Interviewer: The target is the molybdopterin synthase sulfur carrier subunit from Betaproteobacteria: MKIQLRFFAALREKLGVSQESIDIPDDIKTIDDLKNYLCKRNALWSEVLAGNQVIRCALNQVMVDSSTPLSDDAEVAFFPPVTGG

The starting design is a 92-residue minibinder: MEYLIIVEDVSYEKYIRYMRELLRRFSDIGHILSYMIEGNYAEIYVKIEKDRISLAADYDEKKGEILIVLSEPENFEEREKVMKIMNEVLSQ

Predicted starting complex, target first:
């Protein structure tokens, strides 16, 4: 399954990645599963994505919760809450 | 439902102009409940006839990009008005 990753704001800065095309195993079903998969890359990814901070996600530009199923060729965006604080 | 809108290749001055124009246009179709346009952050809360919408924006100076989260009205006609405004302003 192919996924287009996008990272914004503080997540982009911390990871040093703005976008990435990735092939993921078929057993990765939801955005939560995808986050966990990405966390296995190294300690930085785990700290940024699995920390206590709230991370918002969008699937094909629609804001969704992380239990949302992935689809082939989907764009998945991760970013912190867009707030003044 | 909320939507993520990304606007690329935007200077800070253009970002501010976009936010001020959105505020003006939203005031034409509803009542502004509150707003803030400060630094790299903006938010606008609007009451339109039946629905309340919110827009929050973060400007990334390094990339020249705006990240916008927009709540959608449930009413179809209100949604079309809001999206028309978004498209017209952000395409300038």
């Amino acid at each position: 399954m192919k996924i287009q990753l996008r990272f914004f704001a503080a997540l982009r800065e911390k990871l040093g990645v703005s976008q990435e095309s990735i092939d993921i195993p078929d057993d990765i079903k939801t955005i939560d599963d995808l986050k966990n998969y990405l966390c296995k890359r190294n300690a930085l990814w785990s700290e940024v994505l699995a920390g206590n901070q709230v991370i918002r996600c969008a699937l094909n530009q629609v804001m969704v919760d992380s239990s949302t199923p992935l689809s082939d060729d989907a764009e998945v965006a991760f970013f912190p809450p867009v707030t003044g604080g | 439902m909320e939507y993520l809108i990304i606007v690329e290749d935007v200077s800070y001055e253009k970002y501010i102009r976009y936010m001020r124009e959105l505020l003006r246009r939203f005031s034409d179709i509803g009542h502004i409940l509150s707003y803030m346009i400060e630094g790299n952050y903006a938010e606008i809360y609007v009451k339109i006839e039946k629905d309340r919408i919110s827009l929050a924006a973060d400007y990334d100076e390094k990339k020249g990009e705006i990240l916008i989260v927009l709540s959608e009205p449930e009413n179809f006609e209100e949604r079309e008005k809001v999206m028309k405004i978004m498209n017209e302003v952000l395409s300038q």

Where do they meet?

Designer: The binder's first strand makes backbone hydrogen bonds with target Q61 and M63. Binder L4, I6, L67 and V69 cover a hydrophobic patch that includes target F8, F79 and V82. Nearby, the target presents a helix carrying R12 and E13, and a tail running from T83 to G85. Every structure here is a model, and each effect on binding comes from a computed assessment of the interface rather than a measurement.

Interviewer: Each variant is compared with its parent, the best design so far. What does Y to Q at binder position 3 do?

Designer: It is predicted to weaken binding. Y3 rests against target V62, and the glutamine variant has no reliable placement on the target. A flexible polar side chain probably covers valine less well than a ring does.

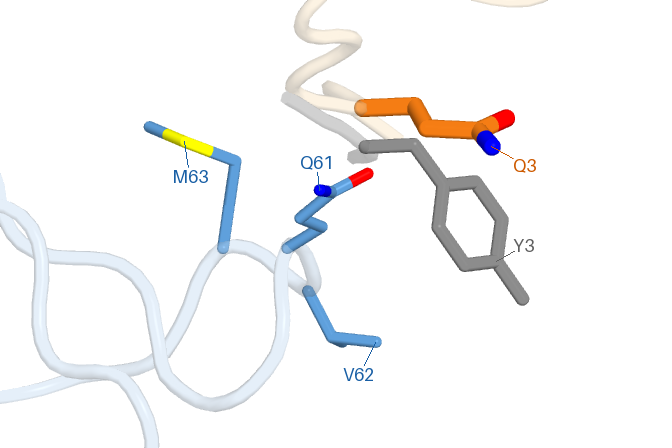
Y to Q at position 3, with the old side chain gray, the new one orange, and target Q61, V62 and M63 blue. Only one of the repeated predictions is pictured each time, with dashes for its possible hydrogen bonds; only those that persist from model to model count as bonds in the text.

Interviewer: And V to L at position 69?

Designer: That ranks far lower. V69 sits among target M63, F79 and V82. Leucine is also hydrophobic but reaches farther, so crowding is plausible, though the variant's model is too uncertain to show it.

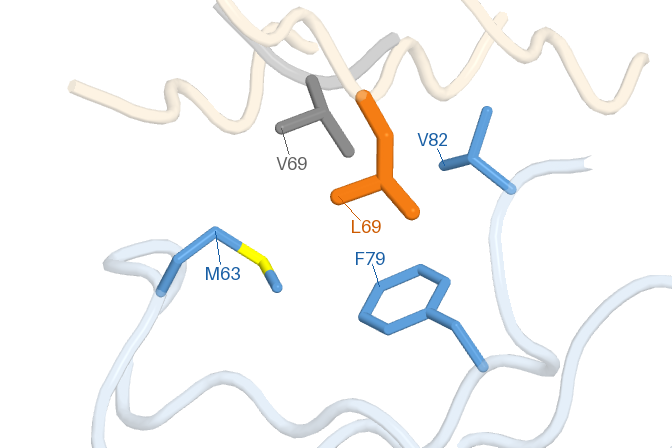
V to L at position 69, with target M63, F79 and V82.

Interviewer: What about E to G at position 2?

Designer: Predicted binding weakens. E2 forms a salt bridge with target R56 and lies against M63, pairing with its backbone. No dependable arrangement emerges for glycine, which removes the side chain and may loosen the strand.

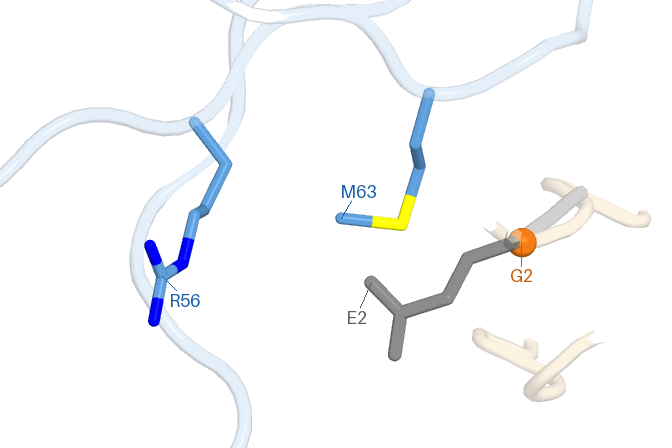
E to G at position 2, near target R56 and M63.

Interviewer: How does D to E at position 60 fare?

Designer: It ranks about level, so the parent stays. Either acid on this fourth strand bridges to target R12 while sitting near the like charge of E13. The extra length seems to leave that balance intact.

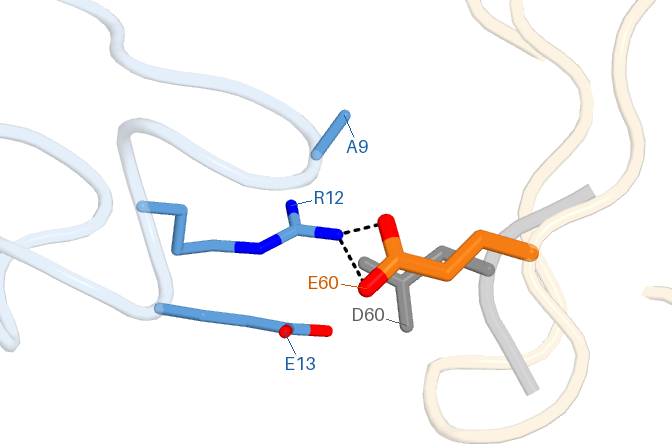
D to E at position 60, with target A9, R12 and E13.

Interviewer: What happens with E to W at position 2?

Designer: The variant ranks lower. Tryptophan cannot replace glutamate's salt bridge to target R56, and its bulk may be awkward beside M63. Where the ring would settle is unclear.

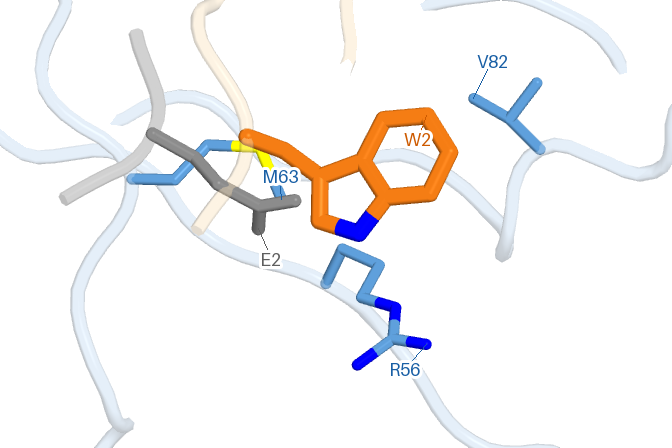
E to W at position 2, with target R56, M63 and V82.

Interviewer: And E to Y at position 2?

Designer: This swap is predicted to weaken binding greatly, and it yields no trustworthy complex. Glycine, tryptophan and tyrosine all remove the charge facing target R56. That may be their shared cost, but it doesn't explain why tyrosine suffers most.

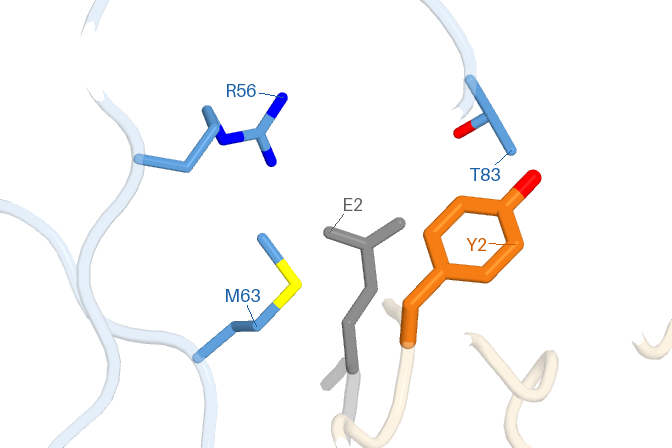
E to Y at position 2, with target R56, M63 and T83.

Interviewer: What about Y to T at position 3?

Designer: It ranks lower, so Y3 stays. Threonine generally suits strands, but like glutamine it lacks the broad face that tyrosine lays on target V62. That is an inference, since the variant's contacts are unresolved.

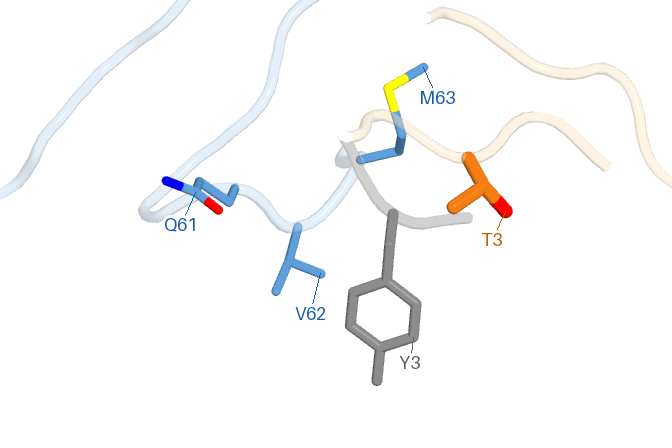
Y to T at position 3, beside target Q61, V62 and M63.

Interviewer: What does Y to K at position 41 do?

Designer: It is predicted to strengthen binding greatly, and this variant becomes the parent. On the third strand, Y41 lies against target V82, T83 and G84 and hydrogen bonds to the G84 backbone. Lysine bonds to the T83 backbone instead and still touches G84. Binder M36 and E43 now reach G84 too, with E43 bonding to its backbone. The slimmer side chain may let the tail settle against more of the sheet.

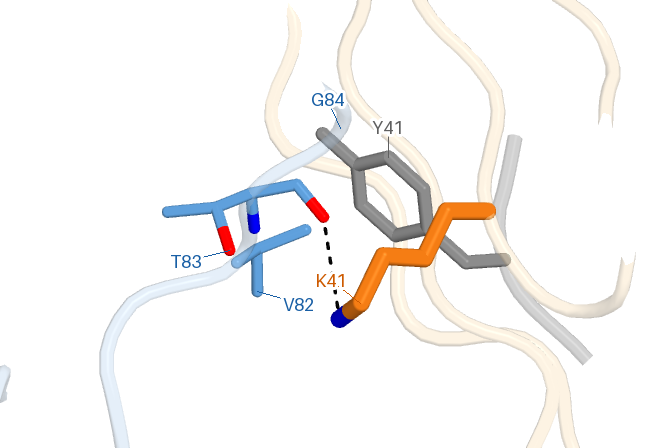
Y to K at position 41, with target V82, T83 and G84.

Interviewer: And E to S at position 43?

Designer: That ranks higher and is carried forward. Serine keeps the contact with target G84 but gives up the hydrogen bond to its backbone, which binder D58 now supplies. Binder K41 gains contact with target G85 and loses its T83 backbone bond. Binder M36 also leaves G84, and binder E2 loses its bridge to R56. Despite those losses, a small residue may give the tail a better resting place.

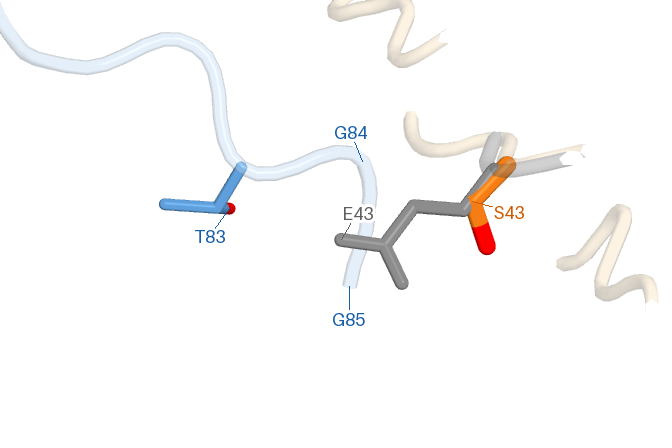
E to S at position 43, with target T83, G84 and G85.

Interviewer: How about E to R at position 65?

Designer: Predicted binding weakens sharply. E65, on the fifth strand, touches target F8 and forms a salt bridge with R12. Arginine would put positive charge beside positive charge, so repulsion is a likely cause, although the variant cannot be placed with confidence.

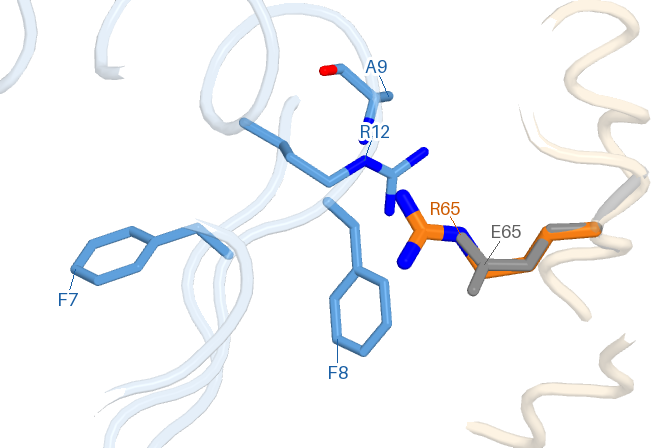
E to R at position 65, laid onto the parent's pose, with target F7, F8, A9 and R12.

Interviewer: What about K to E at position 63?

Designer: The ranking is essentially unchanged, and the swap isn't kept. This loop lysine leans on target R12 despite their like charges. Glutamate keeps the contact and makes a salt bridge, which looks favorable, so the contacts don't explain the flat result.

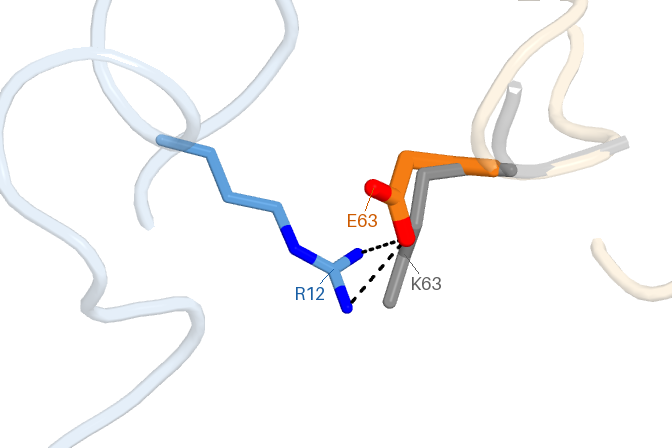
K to E at position 63, beside target R12.

Interviewer: And K to N at position 63?

Designer: It is predicted to strengthen binding, giving a new parent. Asparagine still touches target R12 and hydrogen bonds to both R12 and E13. Binder D58 gains a bond to the target's T83 backbone and binder K62 settles against E13, while binder D60 loses its bridge to R12. An amide can both donate and accept hydrogen bonds, which may suit this oppositely charged pair better than lysine or glutamate does.

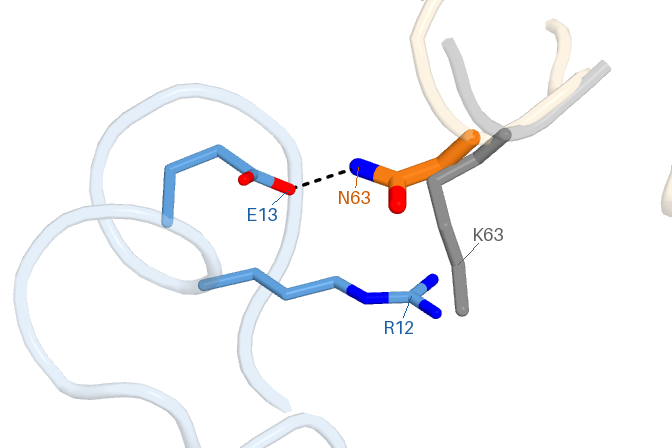
K to N at position 63, with target R12 and E13.

Interviewer: What does L to S at position 67 do?

Designer: That variant ranks far lower. In the parent, L67 reaches from the fifth strand to target F8 and V82. Serine gives no convincing bound model, and being small and polar, it probably leaves that hydrophobic surface poorly covered.

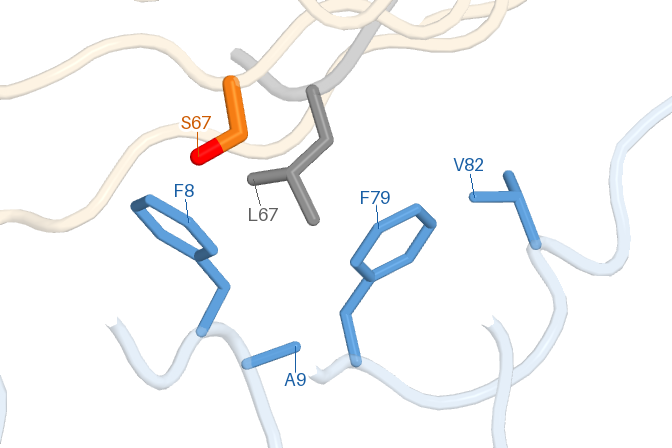
L to S at position 67, with target F8, A9, F79 and V82.

Interviewer: How does D to H at position 58 compare?

Designer: It ranks lower. D58, on the fourth strand, touches target V82 and hydrogen bonds to the backbone of T83 and G84. Histidine only grazes V82, and binder K41 loses the bond to T83 that it makes in this parent. Binder M36 gains contact with G84, apparently too little to compensate.

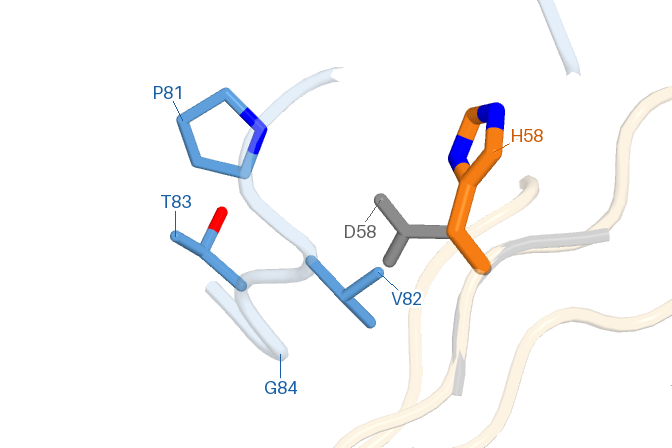
D to H at position 58, with target P81, V82, T83 and G84.

Interviewer: And S to L at position 43?

Designer: Weaker binding is predicted. Leucine touches target G84 as serine does, but its neighbors change. Binder K41 trades contact with G84 and G85 for contact with T83, and binder M36 loses the parent's contact with G85. With both glutamate and leucine ranking below serine, the tail seems to need room here.

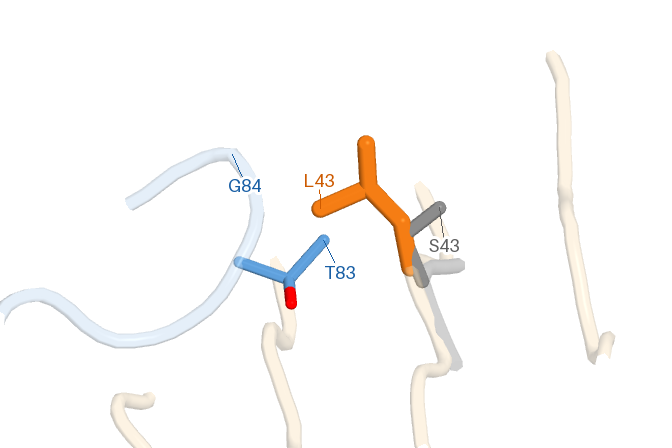
S to L at position 43, near target T83 and G84.

Interviewer: What about D to I at position 58?

Designer: This ranks lower. Isoleucine keeps the contact with target V82, but its side chain cannot hydrogen bond to the tail. Binder K41 also loses its bond to T83 and its contact with G85. Together with histidine, this suggests that aspartate's value lies in holding the target backbone.

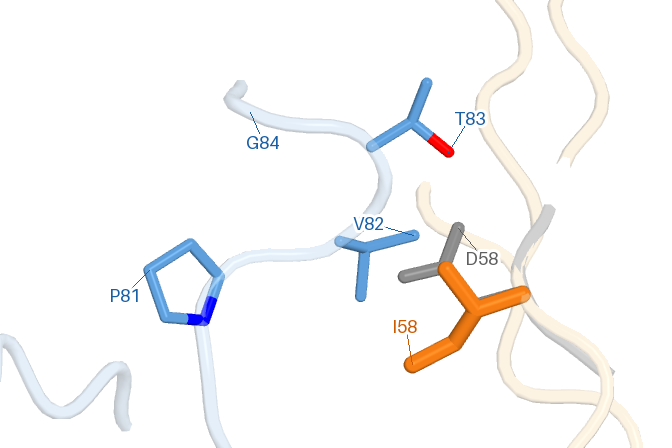
D to I at position 58, with target P81, V82, T83 and G84.

Interviewer: And K to E at position 41?

Designer: It is predicted to weaken binding by a wide margin. Glutamate keeps a hydrogen bond to target T83 but loses lysine's contacts with G84 and G85. Binder S43 and D58 gain bonds to the tail, yet binder A56 leaves target V82 and binder N63 loses its bond to R12. A negative charge may sit poorly near binder D58 and the end of the target chain.

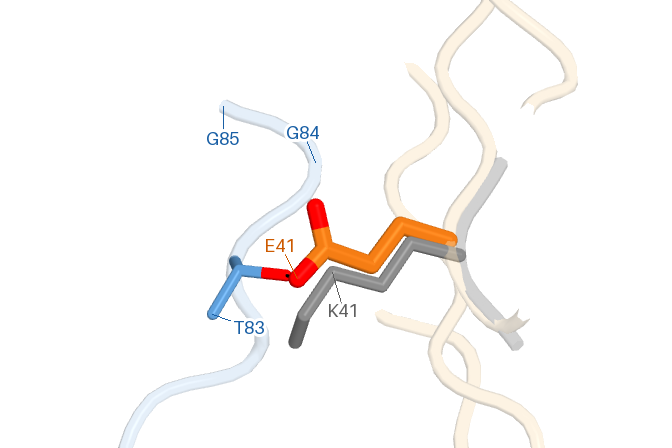
K to E at position 41, with target T83, G84 and G85.

Interviewer: Which design ranks highest overall?

Designer: The one carrying Y to K at position 41, E to S at position 43 and K to N at position 63. It ranks far higher than the start, and its interface is predicted with confidence.

Its sequence is: MEYLIIVEDVSYEKYIRYMRELLRRFSDIGHILSYMIEGNKASIYVKIEKDRISLAADYDEKNGEILIVLSEPENFEEREKVMKIMNEVLSQ

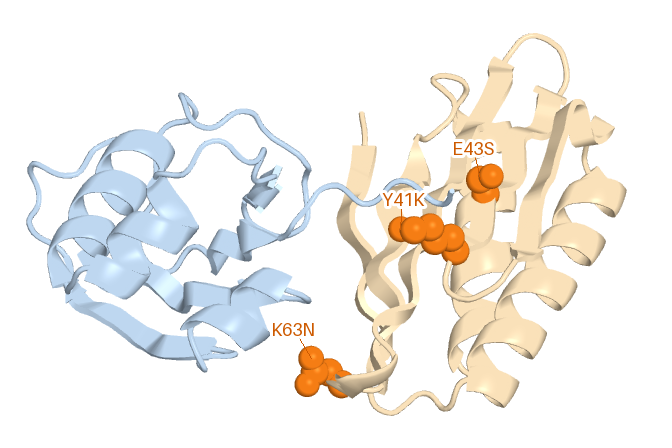
The whole final complex, with the target pale blue, the binder pale orange and the side chains that differ from the start as orange spheres.

Interviewer: What does this target want from a binder?

Designer: The predictions favor a closely fitted hydrophobic center, with binder L4, I6, L67 and V69 covering target F8, A58, M63, F79 and V82. Beside it, they favor a first strand paired with target Q61 and M63, keeping glutamate at position 2 and tyrosine at 3.

At the target's tail, they prefer a slender, positive lysine at binder position 41, a small serine at 43 and a backbone-bonding aspartate at 58. Facing target R12 and E13, they prefer a neutral amide at 63 and an acid at 65, while either acid serves at 60 in the starting design.

They disfavor lengthening binder V69, making L67 small and polar, adding bulk at 43, giving up the hydrogen bonds at 58, and reversing the charge of K41 or E65.